Interviewer: The target is a MaoC-like domain-containing protein from Poaceae.

Target sequence: QESPAGAGEAVRGGEGIDDGRPSGAAEGGRGAARAPAAVHGGCVAAYAGVSGDRTPVHLDNAFARGTGGFQRGRVVHGMLVASFFPALIASHVPGAVYVSQSLKFTAPVHVGDEVVAQVQALHIKATGARHVVKFATKCFTDDEETLAIDGEAMTFLPTLQLSAEAIE

Starting binder: MRRRRFRLEILHVYARDVPLFGAVALVDDDGDIYPPGPLPFPGEDVSPEERRRRLRRALEEAREFLRDEYGVDEEEIDRILSELRR

Predicted structure:
Amino acid sequence: QESPAGAGEAVRGGEGIDDGRPSGAAEGGRGAARAPAAVHGGCVAAYAGVSGDRTPVHLDNAFARGTGGFQRGRVVHGMLVASFFPALIASHVPGAVYVSQSLKFTAPVHVGDEVVAQVQALHIKATGARHVVKFATKCFTDDEETLAIDGEAMTFLPTLQLSAEAIE
Amino acid sequence: MRRRRFRLEILHVYARDVPLFGAVALVDDDGDIYPPGPLPFPGEDVSPEERRRRLRRALEEAREFLRDEYGVDEEEIDRILSELRR
Repeated sequence: QESPAGAGEAVRGGEGIDDGRPSGAAEGGRGAARAPAAVHGGCVAAYAGVSGDRTPVHLDNAFARGTGGFQRGRVVHGMLVASFFPALIASHVPGAVYVSQSLKFTAPVHVGDEVVAQVQALHIKATGARHVVKFATKCFTDDEETLAIDGEAMTFLPTLQLSAEAIE
Repeated sequence: MRRRRFRLEILHVYARDVPLFGAVALVDDDGDIYPPGPLPFPGEDVSPEERRRRLRRALEEAREFLRDEYGVDEEEIDRILSELRR
């Protein structure tokens, strides 16, 4: 029992962005923001209501296993899972503007799965009073053994303060 | 034609004084920043041994970035990365 998000909440606010605290990950705890989440049926039903996407493969296990061809049953909407990326960025940088994204859905996420959403800065450029930042956006399932989303996002962030340490 | 020159920096990034992340970063001569190697912030409660391990990993990620994305030869990569000891 790891995450409050397991109680129907998709993202733990702010957790997983590198704020200088170790996340319990191994030495490779990257300078990436990370947020674990479990996506339960209640979350999927709410998303279907808000988005209007009531496709049975997301809501009906028998349909998902039969016509849908997913042996494990219902799959979570890909865009619901992808919605974790802008939420994660904005939780740490209020005022962030999510400008564009490109996503590849590389494995299904099933209802009840625990996922880890991760954003990692790939490129930072100052542009006037703001910074343009490209993030790698990745979502993992199966205890991080399976990549479910592989993508990138471009954002405008409020003015960042960049402090460079002299290299001895 | 991709003629890029890089320098190595240890970079700490904040938003409104809130620390976001630290990294070994490569900065090119246009001022673009590529932070492939995450590091803990100063004052983060990590042992000196853990800090050294993260630095070694971060330097390897910077090496991979230079080699894989820009085709920089190993001698020049070694020169760029040796700047940490200066």

Designer: Every structure and binding outcome here is a computational prediction, with none measured.

Interviewer: What do L20Y and V46T do to the starting binder?

Designer: The variant is predicted to bind far worse. Binder Leu20 rested against target Val93, and binder Val46 grazed target Pro22; now no reliable pose emerges. Tyrosine may be too bulky beside that valine, but the swaps cannot be separated. The start remains the running best.

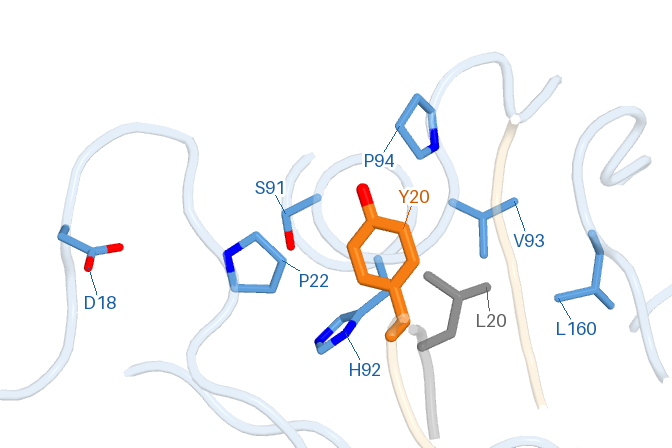
L20Y near target His92, Val93 and Pro94, with the old side chain gray, the new one orange and target residues blue. Each close-up shows one of several predicted models, with close polar atoms joined by dashes; some don't hold up in repeat predictions, and the text doesn't count them.

Interviewer: What about V18R and G31L?

Designer: The modelled interface improves, and both swaps are carried forward. Binder Val18 had no consistent contact, whereas Arg18 brushes target Ser91, His92 and Pro94. Binder Leu31 skims target Ile124, as glycine did, and also Lys125. The pose shifts, and binder Asp30 gains a backbone hydrogen bond with target Lys125. That repositioning may explain the gain, and either swap could cause it.

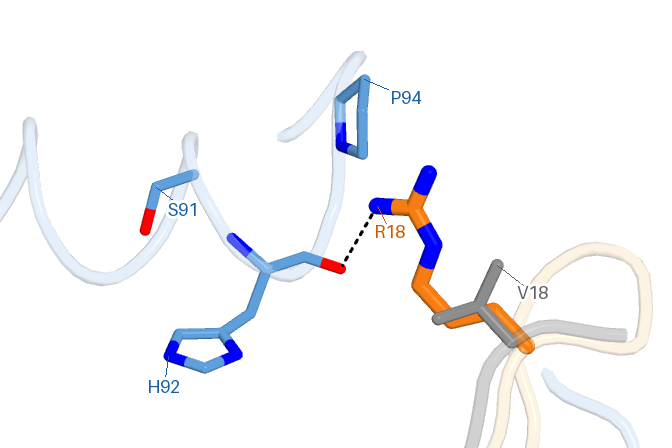
V18R beside target Ser91, His92 and Pro94.

Interviewer: How do H12N, R18T and P42L fare?

Designer: This variant is far less likely to bind, by the model, and is dropped. Binder His12 paired backbones with target Ser163 while hydrogen-bonding to and packing against Glu165; binder Arg18 and Pro42 made only glancing contacts. No dependable pose remains. The shorter asparagine might miss Glu165, though any of the swaps could contribute.

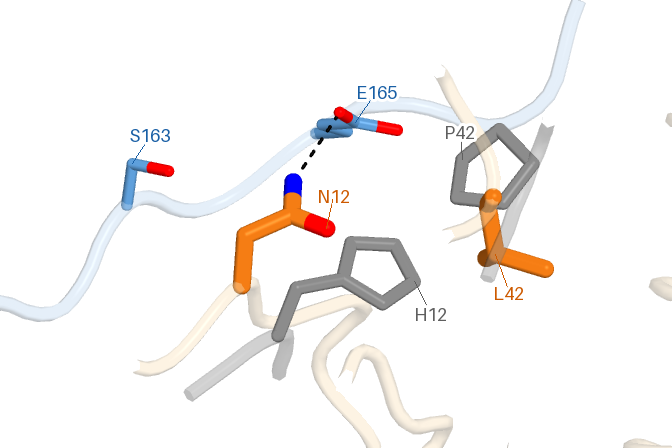
H12N and P42L with target Ser163 and Glu165.

Interviewer: And Y14F, R18Y and F41D?

Designer: Predicted binding is much weaker, so the running best stands. Binder Tyr14 lay against target Gln161, their backbones hydrogen-bonded, while binder Arg18 touched lightly and Phe41 had no regular partner. Phenylalanine can make the same backbone bond, so the lost hydroxyl or the more negative charge may matter, but the new pose is too uncertain to tell.

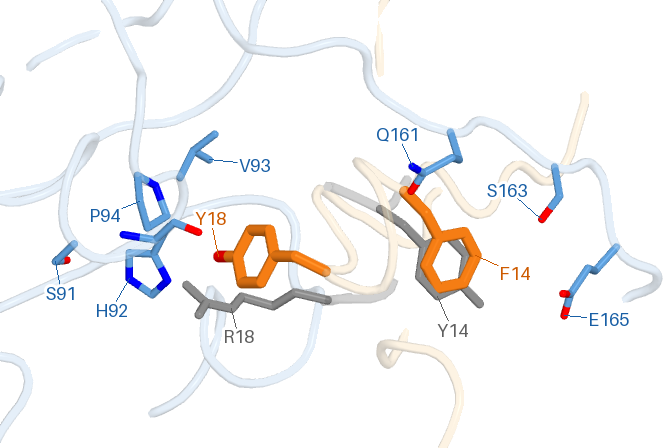
R18Y and Y14F laid onto the earlier pose, near target His92, Pro94 and Gln161.

Interviewer: What happens with H12Y, D17L and L39H?

Designer: The modelled interface deteriorates sharply, and none is kept. Previously, binder His12 engaged target Ser163 and Glu165, binder Asp17 had a backbone hydrogen bond with target Gln161, and binder Leu39 grazed target Gly29. The variant cannot be placed reliably. Losing His12 is again a suspect, though not isolated.

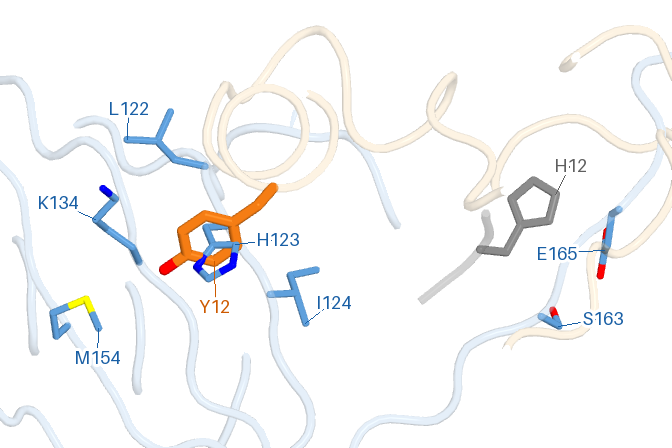
H12Y laid onto the earlier pose, near target Ser163 and Glu165.

Interviewer: What does G22D do alone?

Designer: It is predicted to bind far more weakly, so glycine stays. Binder Gly22 sat just within reach of target Arg30 and Gly31, and aspartate leaves no convincing pose. There may be no room for a charged side chain, or the binder's strand may need glycine's flexibility.

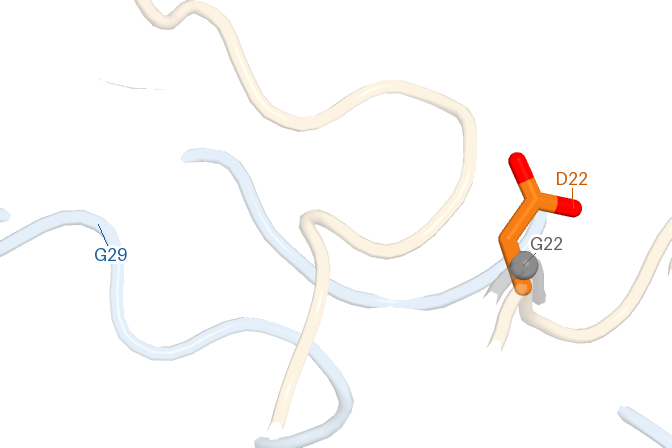
G22D beside target Gly29.

Interviewer: And L11R?

Designer: That variant is predicted to bind worse, and leucine is retained. Binder Arg11 lies against target Ala164, as Leu11 did, but the pose moves. Despite some new contacts, binder Asp30 loses its hydrogen bond with target Lys125, and binder Asp32 its hold on target His123. A long, charged side chain seems to suit this nonpolar spot less well.

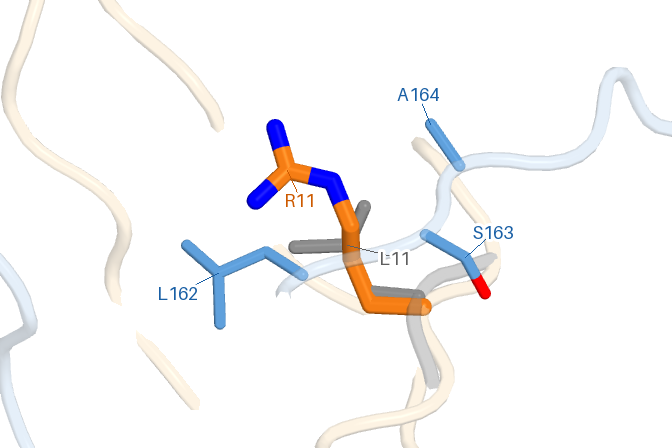
L11R with target Leu162, Ser163 and Ala164.

Interviewer: How does F41R turn out?

Designer: It is predicted to bind more tightly and becomes the running best. Binder Phe41 had no lasting contact, while Arg41 just reaches target Ala26. Elsewhere, binder Arg16 pairs backbones with target Thr159 and binder Arg18 settles against target His92, although binder Leu20 leaves target Val93. Arginine's flexible, hydrogen-bonding side chain may suit the backbone of the target loop, and part of the benefit could be indirect.

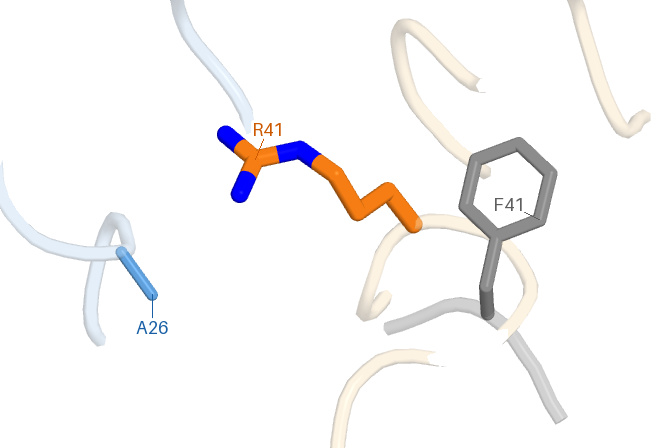
F41R near target Ala26, with the old binder laid onto the new pose.

Interviewer: What about L11Q with P38V?

Designer: The modelled interface deteriorates, so neither is adopted. Binder Leu11, by now nestled against target Leu162, gives way to a glutamine that only skims that strand. Binder Pro38 lay on target Gly29 and Arg30; valine lies on Arg30 and Gly31. Binder Asp32 also loses contacts with target His123 and Lys125, while its neighbours gain some. Lost hydrophobic packing is plausible, but either swap could be responsible.

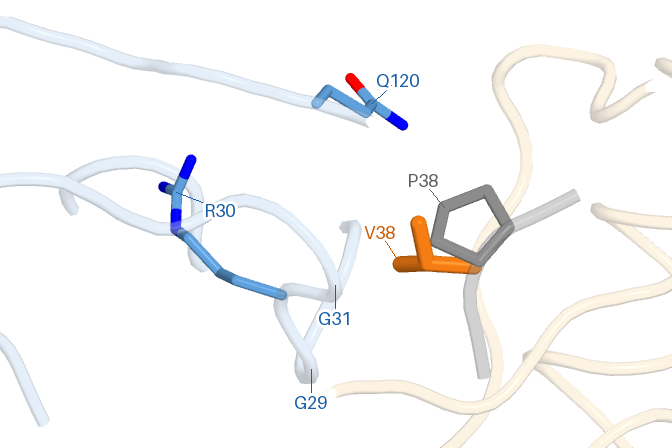
P38V beside target Gly29, Arg30 and Gly31.

Interviewer: And I33V, L55I and E61R?

Designer: This variant is less likely to bind, by the model, and is set aside. Binder Val33 keeps isoleucine's backbone bond with target Ile124, but its side chain leans on target Leu162 instead of Ile124. Binder positions 55 and 61 have no stable target contact before or after. Other contacts rearrange, including a new salt bridge from binder Arg51 to target Glu165. The smaller valine may fit less snugly, or the helix swaps may act indirectly.

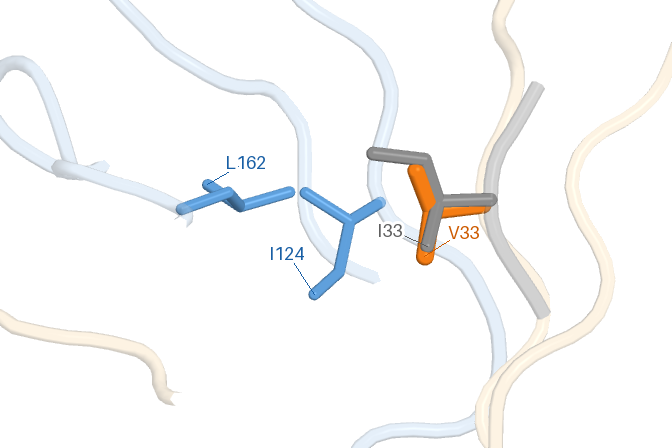
I33V with target Ile124 and Leu162.

Interviewer: What comes of D17A, L84D and R86H?

Designer: Binding is predicted to be far worse, leaving the running best unchanged. Binder Leu84 rested on target Ile167, whereas binder Asp17 and Arg86 made only faint contacts in that design. No trustworthy pose survives. Placing a charge against hydrophobic isoleucine is a likely liability, though that swap never appears alone.

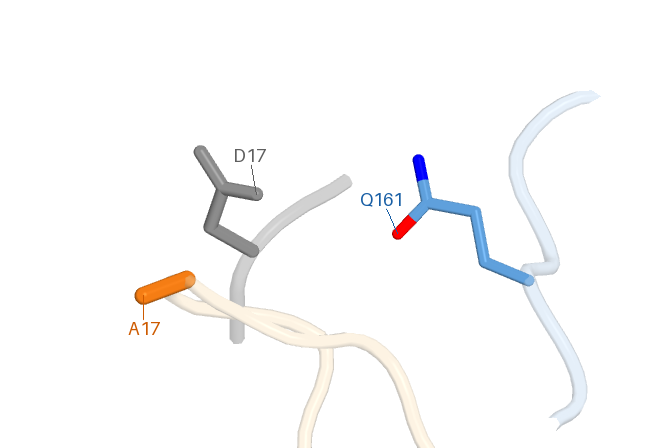
D17A laid onto the earlier pose, beside target Gln161.

Interviewer: How about Y14L, A15G and E44K?

Designer: The variant is predicted to bind much more weakly and is discarded. Binder Tyr14 paired backbones with target Gln161, binder Ala15 sat against target Val93, and binder Glu44 had no persistent contact. The new placement is unresolved. Glycine removes a packing methyl group and may loosen the strand, but the other swaps could matter too.

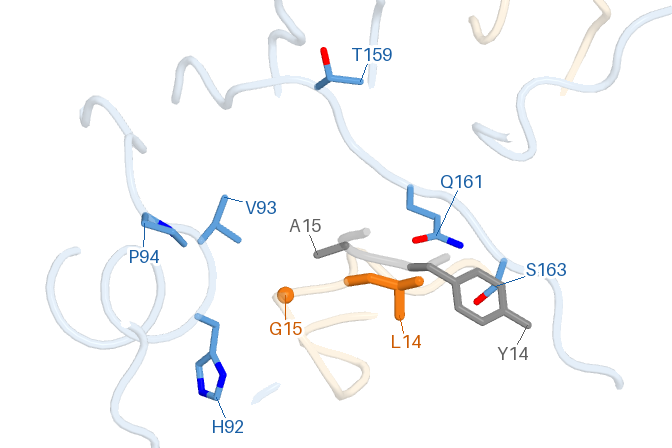
Y14L and A15G near target Val93 and Gln161.

Interviewer: What do P42A, Y70Q and E75A do?

Designer: The variant is predicted to bind better and takes over as the running best. None of these binder positions, in a loop and two helices, holds a target contact before or after, and binder His12 even stops packing against target Glu165. The contacts do not explain the gain.

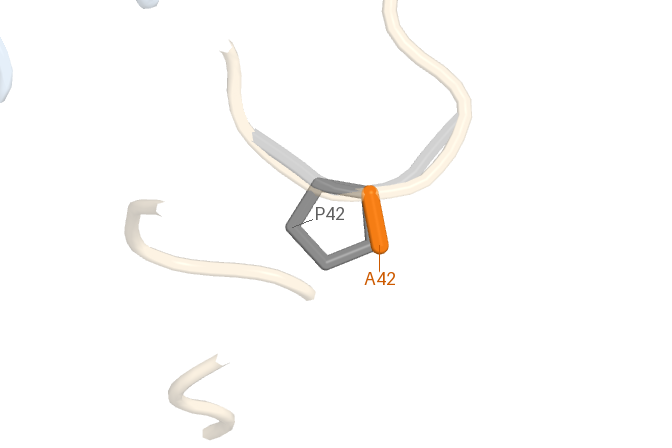
P42A, with no target residue close enough to draw.

Interviewer: And F6W?

Designer: Predicted binding is about the same, so Phe6 stays. Neither aromatic side chain consistently meets the target, which probably explains the indifference.

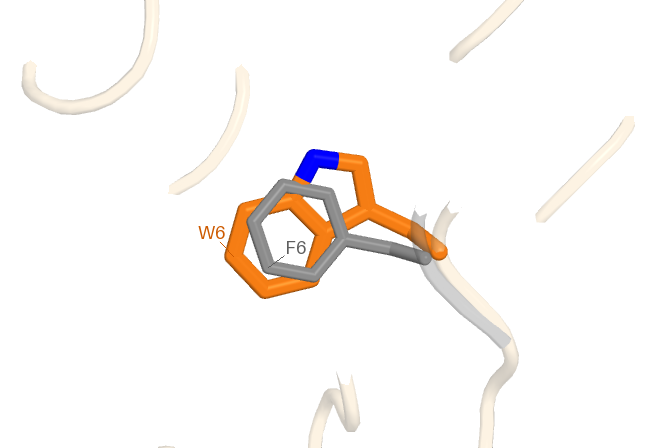
F6W, with no target residue within drawing range.

Interviewer: What about D32Y and Y34V?

Designer: The modelled interface deteriorates greatly, and both are rejected. Binder Asp32 hydrogen-bonded to target His123 and formed a salt bridge with Lys125, while binder Tyr34 lay against the same histidine. The variant has no credible pose. Removing both the negative charge and the ring at position 34 probably spoils the match to this patch, though their shares are unknown.

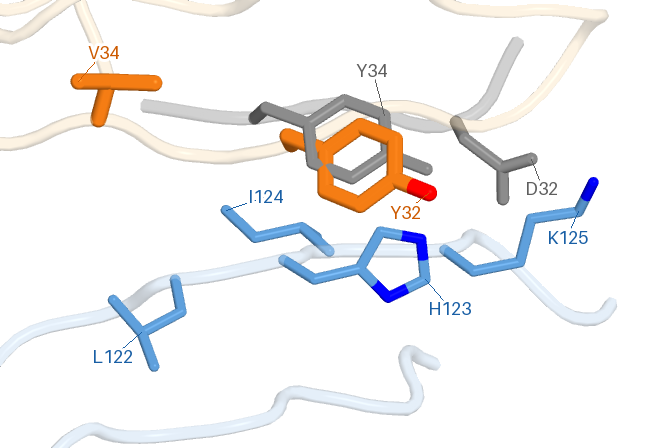
D32Y and Y34V laid onto the earlier pose, near target His123 and Lys125.

Interviewer: And L11Q, I33V and L55I together?

Designer: They are predicted to make binding far worse and are not kept. Binder position 11 trades target Leu162 for Ala164. Binder Val33 again keeps its backbone bond but packs against target Leu162 instead of Ile124, and binder position 55 still lacks a firm contact. Target Lys125 loses its hydrogen bond with binder Asp30 and its salt bridge with Asp32. Altered hydrophobic packing may be unsettling nearby polar contacts.

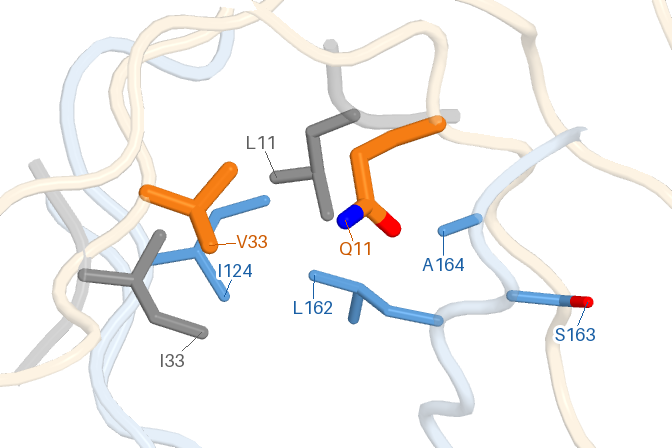
I33V and L11Q with target Ile124, Leu162 and Ala164.

Interviewer: Which design is best overall?

Designer: The one carrying V18R, G31L, F41R, P42A, Y70Q and E75A. It is predicted to bind far better than the start, with a confidently modelled interface.

Its sequence: MRRRRFRLEILHVYARDRPLFGAVALVDDDLDIYPPGPLPRAGEDVSPEERRRRLRRALEEAREFLRDEQGVDEAEIDRILSELRR

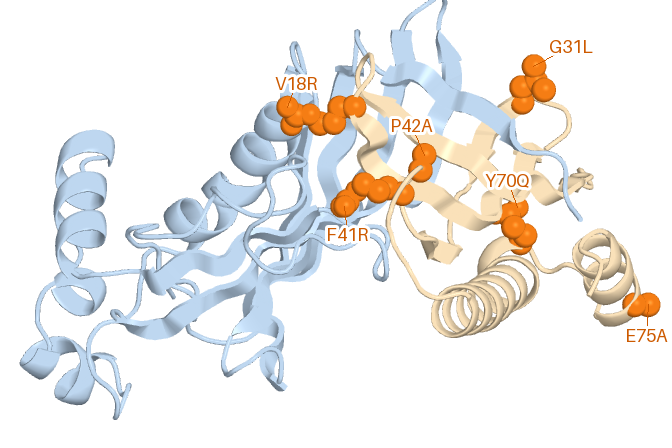
The whole final complex, with the target pale blue, the binder pale orange and side chains that differ from the start as orange spheres.

Interviewer: What does this target want from a binder?

Designer: The predictions favor strands that pair with its own: binder Ile10, His12, Tyr14 and the loop residue Arg16 along target Glu165, Ser163, Gln161 and Thr159, and binder Ile33 along target Ile124. Around that backbone framework, they favor hydrophobic side chains, with binder Leu11 on target Leu162, binder Ile33 on target Ile124 and binder Leu84 on target Ile167.

Polar target residues appear to want matching partners: binder His12 for Glu165, and the binder's acidic Asp32 and aromatic Tyr34 for the His123 and Lys125 patch. Binder Arg41, which hydrogen-bonds to the backbone of target Ala26 in the final model, is the only gain traced to a single swap; Arg18 and Leu31 are supported as a pair.

The predictions argue against arginine at binder position 11 and aspartate at 22. Less certainly, because those swaps come in groups, they also favor keeping Leu20 and Ala15, and avoiding a shorter side chain at 33, a charge at 84 or the replacement of His12, Asp32 and Tyr34.